# Designing a minibinder for a helical patch of YALI0D00220p

A methionine lies at the heart of this site on YALI0D00220p, a protein from Yarrowia. Other nonpolar side chains surround it, with a glycine- and proline-containing loop on one side and glutamates on the other. The binder is a helical minibinder of 76 residues.

Target sequence: MRIQRRSMTSFYSYFPKTLPDGAPPKGKFELDPRALRNEFLRLQSQYHPDKLRQLTEEQRQGMSMEELEQRSADLNKAYKALCDPLQRAIHILQNRGIDVDEDKKDEEDISSGPPKGVEDMEALMEIMEVHEAIEEATEQSQIESLKEENAKRIEASIKELTSAFASDDLDKAKAATILLRYWTNIHSALDQWEAGKFNPVNH

Starting binder sequence: PRSAAEQARILTRQLVEAAEAEGLGGLITDEVAEEIRERVEEKFRHSELIRQSEDPEGWGEVYLMSILLRLRERAA

Predicted structure:
Amino acid sequence: MRIQRRSMTSFYSYFPKTLPDGAPPKGKFELDPRALRNEFLRLQSQYHPDKLRQLTEEQRQGMSMEELEQRSADLNKAYKALCDPLQRAIHILQNRGIDVDEDKKDEEDISSGPPKGVEDMEALMEIMEVHEAIEEATEQSQIESLKEENAKRIEASIKELTSAFASDDLDKAKAATILLRYWTNIHSALDQWEAGKFNPVNH
Amino acid sequence: PRSAAEQARILTRQLVEAAEAEGLGGLITDEVAEEIRERVEEKFRHSELIRQSEDPEGWGEVYLMSILLRLRERAA
Repeated sequence: MRIQRRSMTSFYSYFPKTLPDGAPPKGKFELDPRALRNEFLRLQSQYHPDKLRQLTEEQRQGMSMEELEQRSADLNKAYKALCDPLQRAIHILQNRGIDVDEDKKDEEDISSGPPKGVEDMEALMEIMEVHEAIEEATEQSQIESLKEENAKRIEASIKELTSAFASDDLDKAKAATILLRYWTNIHSALDQWEAGKFNPVNH
Repeated sequence: PRSAAEQARILTRQLVEAAEAEGLGGLITDEVAEEIRERVEEKFRHSELIRQSEDPEGWGEVYLMSILLRLRERAA
């Protein structure tokens, strides 16, 4: 008896109207968030307990109410992952056999040294410069400026992901995903920054 | 682990050798090399990123490359 794993099923397959071509490379990395939300809401309305109880045995295809509720939970997980470009990229790579978190199994984060899998030296230099700017910041206005700059890095990483997946360049997509996660963590650190305190980027 | 002073000496030597291999050695006088060494040593003593890192030499190499890239820009 074979156990089906969630990571083996593409989240894209849950939304055939919004995502008819599925995940990259056949489909596009970019998606229409309004269309995705509308399809998600329509699908979830079908898992309301009152509607599930009205199904005949043939309509349930032999599934228990617990199994139908699990499918609703899986739909919710798929929707949340696809809404977030970082989680979307991680999912696509995972289904292609690429584990973005492989290098973090024993230790998380930036304290391990320069991010492995990132070979773009300009990106690594930018990481160093951002850490220095955060360390030297003394006023909230400096932090707000760094947030604006970091938002541009996040946008650029998403564009790079789009390009990498369009060309099916999985090494490039992995590197861009690692950078996007890095800039997302920096954005969280900037949100938590307090003057006069030690403000590490990653705990 | 190597001291900040020892790391600065090693990385500056590596930078000079890399610059010479690319024909940029003329941009690094003895005075420029000593300034670079002092800046590298300061990074190793004071950068929280480097001081908290389990791979400070990896970040040192990133910093060395940033200097080399700036030398390439000045030569262009």

The structures here are models, and every statement about binding is a prediction computed from them, not a measurement.

That central methionine is the target's Met128, contacted at the start by the binder's Leu49, Trp59, Val62 and Tyr63. Each mutant carries substitutions in the binder and is compared with the baseline, the best design up to that point.

## The acidic rim and the nonpolar center

With leucine in place of Ser47, the predicted affinity moves sharply upward. The serine, in the loop after the binder's second helix, only grazes the target's Glu135, whereas leucine packs against both Glu132 and Glu135. The binder's Lys43 stops packing on Glu132 but keeps its salt bridge there. Glutamate has a nonpolar stem beneath its charge, and covering those stems probably accounts for the gain. This mutant becomes the baseline.

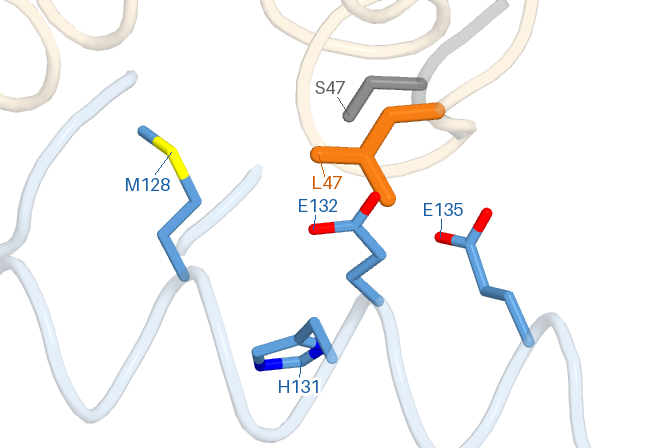
Leucine in place of Ser47 near the target's Met128, His131, Glu132 and Glu135, with the old side chain gray, the new one orange and target residues blue. These views use one predicted model apiece and draw its polar contacts as dashes; some don't hold up in repeat predictions, and the text doesn't count them.

Applied together, alanine in place of Leu49, lysine in place of Glu54 and leucine in place of Val62 are predicted to be highly detrimental to binding. The model finds no reliable arrangement for the complex. In the baseline, Leu49 lies on the target's Ile110, Met128 and His131, Glu54 makes a backbone-to-backbone hydrogen bond with the target's Ser111, and Val62 nestles among the target's methionines. Alanine could leave a hollow and leucine could crowd its neighbors, but the effects cannot be separated.

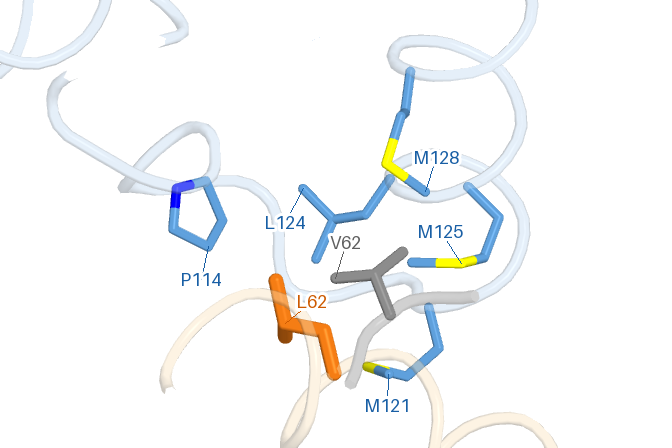
Leucine in place of Val62, with the target's Pro114, Met121, Leu124, Met125 and Met128.

With threonine in place of His46, the complex is predicted to form about as readily. Either residue, at the end of the second helix, merely brushes the target's Glu135. A hydrogen bond appears from the binder's Ser53 to the backbone of the target's Gly113, without evident benefit. The baseline keeps histidine.

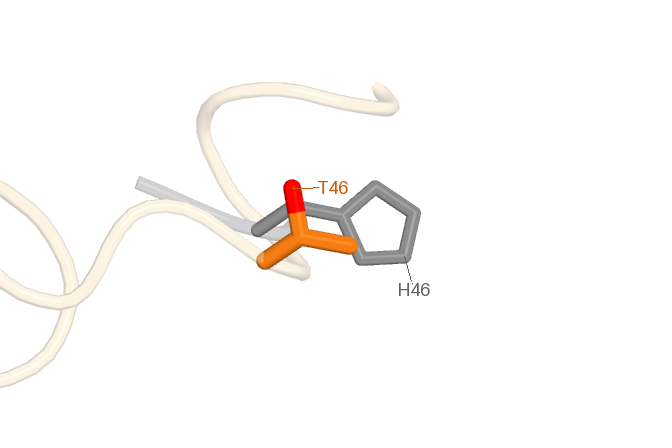
Threonine in place of His46, with no target residue near enough to be drawn.

## The fourth helix and the methionine patch

With arginine in place of Lys43, asparagine in place of Tyr63 and methionine in place of Leu69, the binder is expected to bind far more weakly. Its position on the target becomes uncertain. The original residues supply the salt bridge to the target's Glu132 and packing on its Met128 and Met121, respectively. Small, polar asparagine seems a poor cover for methionine, though any of these substitutions could be responsible.

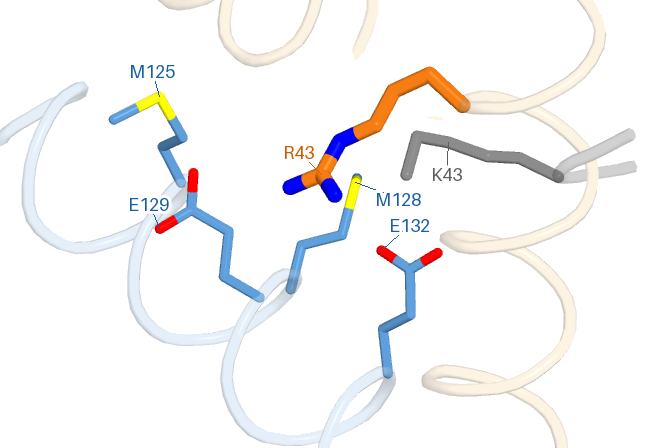
Arginine in place of Lys43, laid onto the baseline's pose beside the target's Met125, Met128, Glu129 and Glu132.

Predicted affinity with tyrosine in place of Val62 is greatly reduced. From the fourth helix, valine fits between the target's Pro114, Met121, Leu124, Met125 and Met128, while the mutant has no dependable binding geometry. A large ring tipped with a hydroxyl probably cannot fit this snug, nonpolar space.

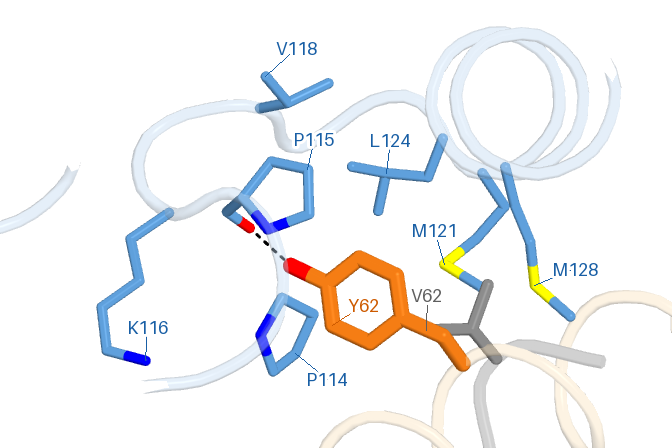
Tyrosine in place of Val62, with the target's Pro114, Pro115, Lys116, Val118, Met121, Leu124 and Met128.

With arginine in place of Tyr63, the computed affinity moves steeply downward. The tyrosine ring rests on the target's Met128, and the mutant cannot be placed with confidence. The likely cost is trading a nonpolar surface for a charge beside the central methionine.

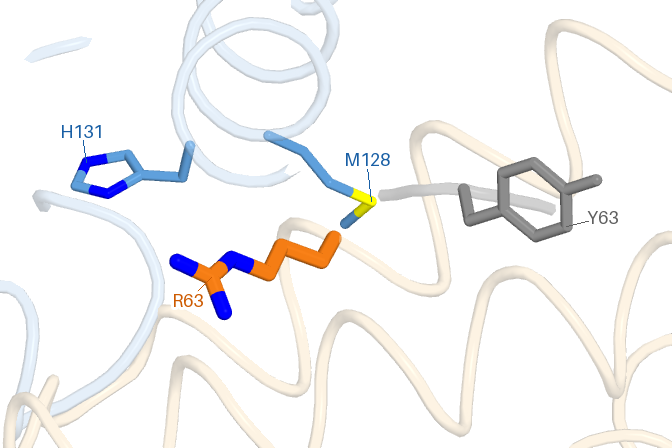
Arginine in place of Tyr63, laid onto the baseline's pose near the target's Met128 and His131.

## The third helix beside the target's Glu135

Applied to the baseline, arginine in place of Glu48 is predicted to be very harmful to binding. Glu48 packs on the target's Glu135 and hydrogen-bonds to it through the backbone. A positive charge might seem a better neighbor for glutamate, yet no convincing complex emerges, and the contacts do not explain why.

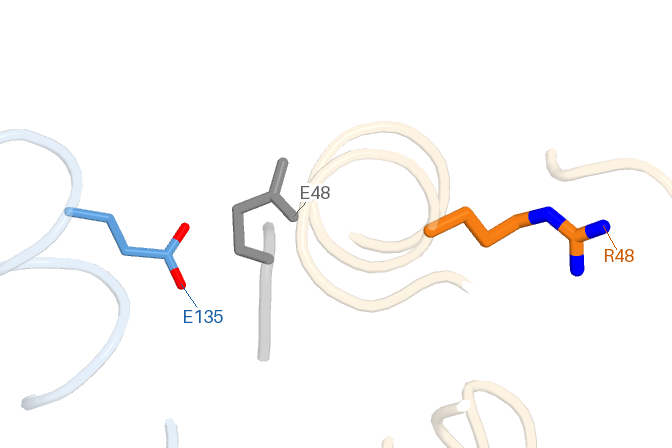
Arginine in place of Glu48, laid onto the baseline's pose next to the target's Glu135.

With lysine in place of Glu48, the complex is expected to form less readily. Lysine keeps both the backbone hydrogen bond and the packing on the target's Glu135, so the loss has no visible cause. Reversing the charge does not create a salt bridge, and the baseline retains glutamate.

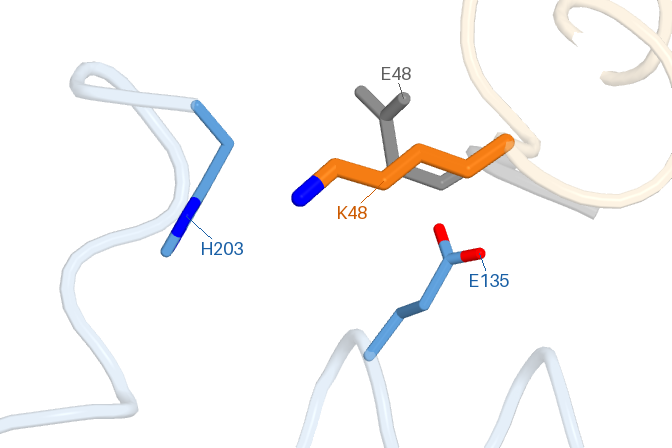
Lysine in place of Glu48, with the target's Glu135 and His203.

## Along the target's glycine and proline loop

With glutamate in place of Asp55, the binder is predicted to bind much more weakly. Asp55, in the loop leading to the fourth helix, skims the target from Ser111 to Pro114. One extra methylene leaves the mutant without a settled pose. Aspartate often caps the start of a helix, so a role in shaping the binder is plausible, though these light contacts cannot establish it.

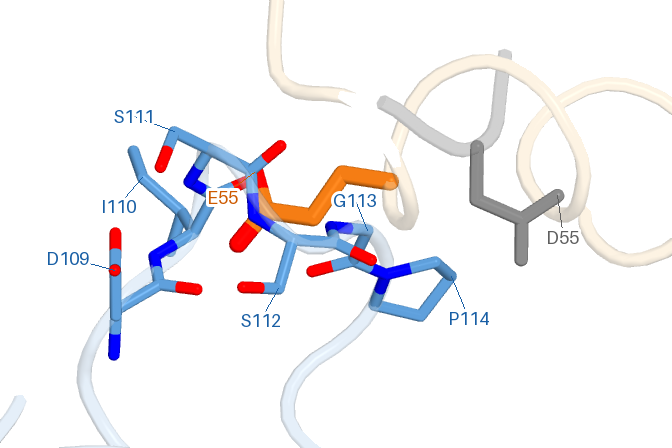
Glutamate in place of Asp55, laid onto the baseline's pose along the target's Asp109 through Pro114.

Computed affinity with glutamine in place of Asp55, tyrosine in place of Trp59 and isoleucine in place of Arg70 is sharply reduced. The modeled complex is unreliable. Trp59 spans the target's Gly113, Pro114, Pro115, Ile127 and Met128, a surface that tyrosine's smaller ring may not cover. Arg70 has no lasting contact with the target. Since lengthening residue 55 is damaging even alone, the loss cannot be pinned on the ring.

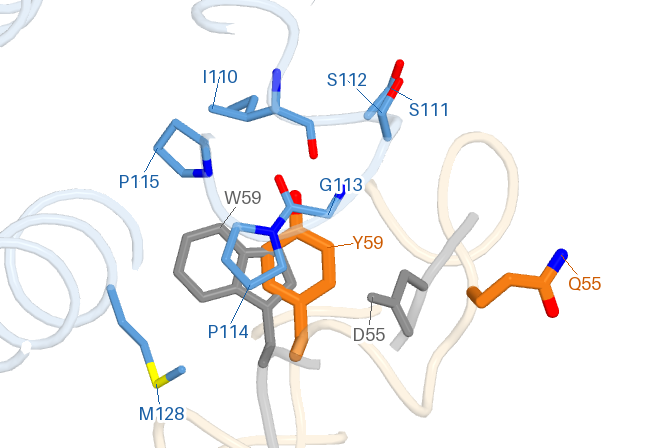
Tyrosine in place of Trp59 and glutamine in place of Asp55, laid onto the baseline's pose with the target's Ile110 through Pro115 and Met128.

With proline in place of Gly58, the predicted affinity falls a long way. Glycine, early in the fourth helix, just reaches the target's Pro114, and the mutant finds no clear placement. Proline adds bulk and restricts the backbone, either of which could disturb the neighboring Trp59.

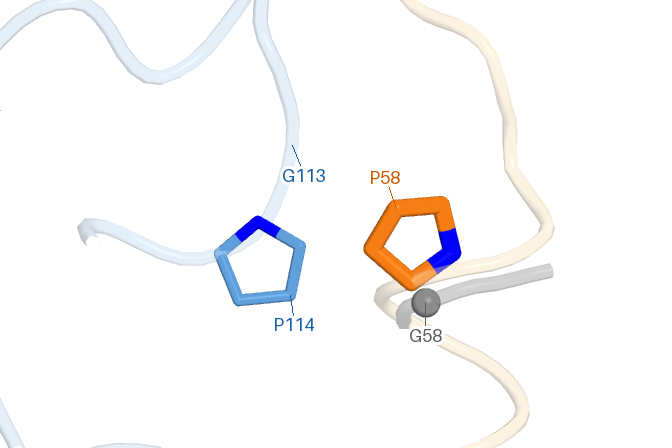
Proline in place of Gly58, laid onto the baseline's pose beside the target's Gly113 and Pro114.

## From the target's Met128 to its glutamates

Applied as a set, glutamine in place of Leu47, tyrosine in place of Leu49 and alanine in place of Val62 are predicted to be severely detrimental. No trustworthy pose remains. The leucines cover the target from Ile110 and Met128 out to Glu132 and Glu135, and the valine fills the methionine patch. Adding polar groups while shrinking the valine could weaken packing throughout, but the individual shares are unknown.

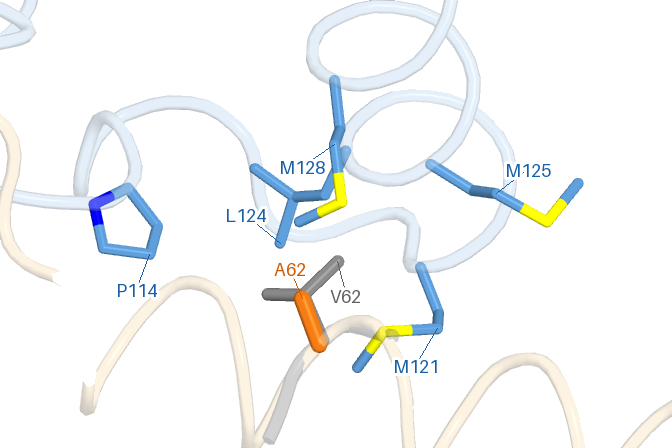
Alanine in place of Val62, with the target's Pro114, Met121, Leu124, Met125 and Met128.

With phenylalanine in place of Leu49, the complex is predicted to form more readily. From the third helix, the ring keeps leucine's packing on the target's Ile110, Met128 and His131 and extends it to Glu132 and Glu135. The backbone hydrogen bond to Glu135 persists, and the binder's Ser53 gains one to the backbone of the target's Gly113. A broader nonpolar face seems to fill this space better. This mutant is the new baseline.

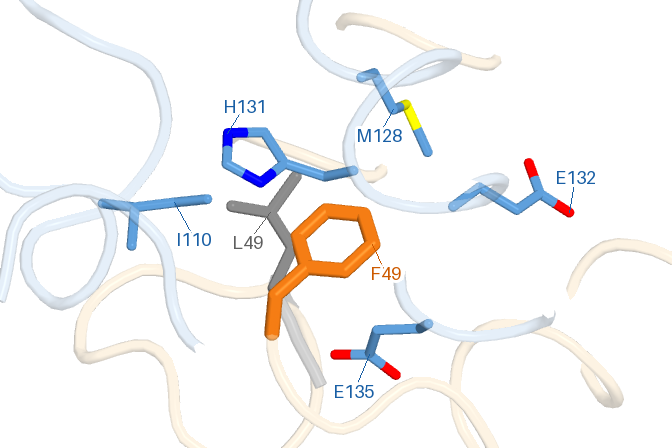
Phenylalanine in place of Leu49, with the target's Ile110, Met128, His131, Glu132 and Glu135.

With leucine in place of Glu48, the binder is expected to bind far more weakly. In this baseline, Glu48 holds the target's Glu135 only through a backbone hydrogen bond, which leucine could also make in principle. The contacts offer no reason why the mutant's pose becomes doubtful.

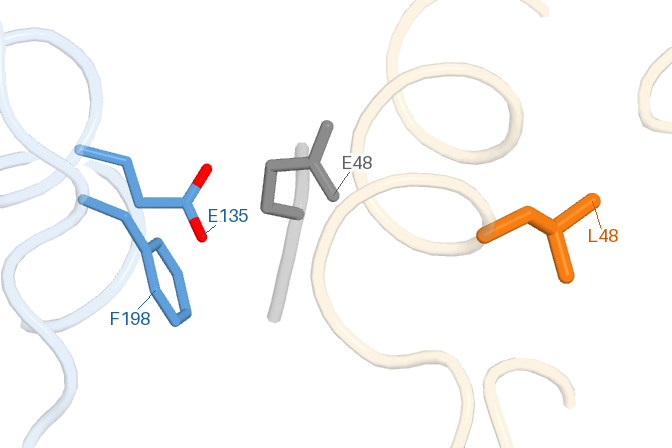
Leucine in place of Glu48, laid onto the baseline's pose near the target's Glu135 and Phe198.

Predicted affinity with tryptophan in place of Phe49 is much reduced. Phenylalanine lies closely against the target's Met128, His131 and their neighbors, whereas the tryptophan mutant has no credible fit. The double ring probably exceeds the room available.

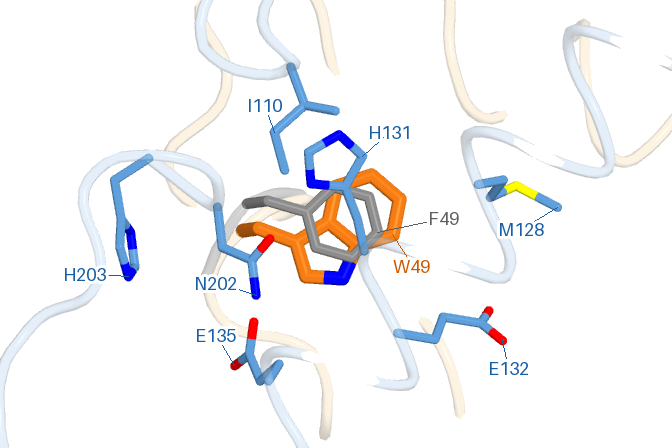
Tryptophan in place of Phe49, with the target's Ile110, Met128, His131, Glu132, Glu135, Asn202 and His203.

## The edges of the interface

With asparagine in place of His46, arginine in place of Glu48 and isoleucine in place of Tyr63, the computed affinity moves upward. The contacts hardly change: residue 46 still grazes the target's Glu135, residue 48 keeps its backbone hydrogen bond there, and isoleucine takes over the packing on the target's Met128. They do not explain the gain, and no single substitution can claim it. Arg48 alone was strongly unfavorable in the earlier Leu49 baseline, so its effect appears to depend on the surrounding sequence. All three substitutions enter the baseline.

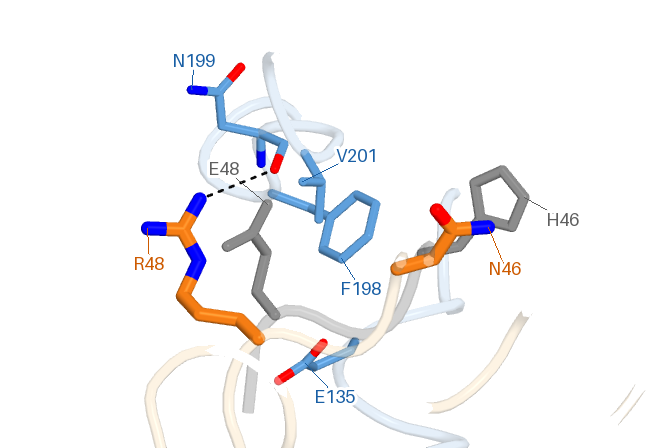
Arginine in place of Glu48 and asparagine in place of His46, with the target's Glu135, Phe198, Asn199 and Val201.

Applied together, valine in place of Ala33, arginine in place of Glu42 and arginine in place of Leu69 are predicted to be strongly detrimental. The model cannot settle on a complex. Ala33 and Glu42, in the second helix, make no steady target contact, while Leu69 packs on the target's Met125. A charge against that methionine is the obvious suspect, although the other substitutions could disturb the binder's fold.

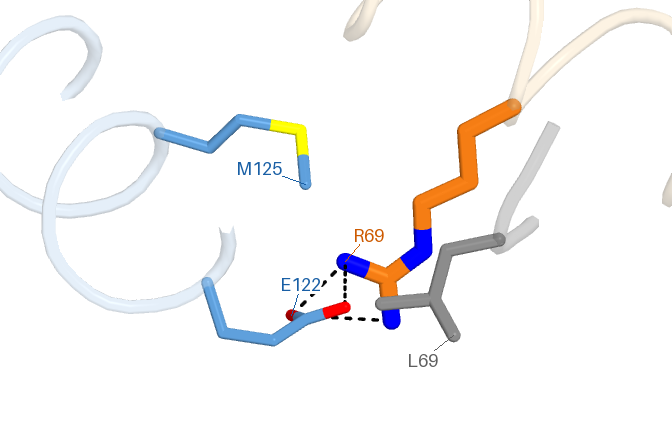
Arginine in place of Leu69, with the target's Glu122 and Met125.

## The whole interface

The best design carries Asn46, Leu47, Arg48, Phe49 and Ile63. It is predicted to bind far better than the starting binder, and its interface is modeled with confidence.

Final binder sequence: PRSAAEQARILTRQLVEAAEAEGLGGLITDEVAEEIRERVEEKFRNLRFIRQSEDPEGWGEVILMSILLRLRERAA

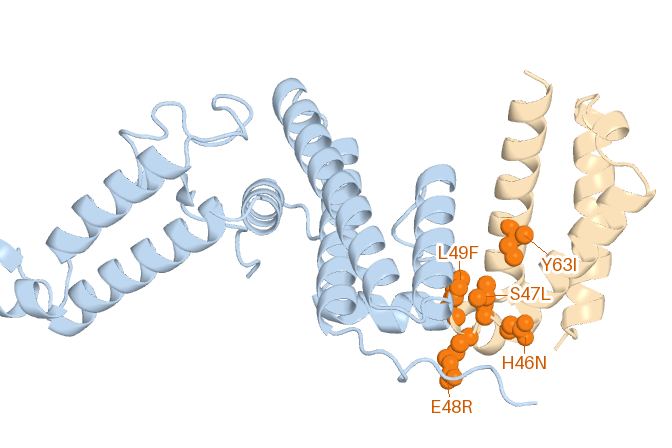
The final complex, with the target pale blue, the binder pale orange and side chains that differ from the start shown as orange spheres.

The predictions favor closely fitted nonpolar side chains around the target's Met128. On the binder, that means phenylalanine at 49, a compact valine at 62 and a nonpolar surface such as isoleucine at 63, with Trp59 reaching across to the target's Pro114 and Pro115. The binder's Met65, Ser66 and Leu69 extend the cover over the target's Met121 and Met125.

At the acidic rim, the models favor leucine at binder position 47 against the target's Glu132, alongside the salt bridge from the binder's Lys43. Backbone hydrogen bonds secure the edges, from binder residues 48 and 49 to the target's Glu135 and from 54 to its Ser111. Position 46 accepts several polar side chains, while arginine at 48 is supported only in the final combination.

The predictions argue against oversized rings at 49 or 62, arginine at 63, and lysine or leucine as lone substitutions at 48. They also favor leaving the binder's Asp55 and Gly58 in place, however lightly these meet the target.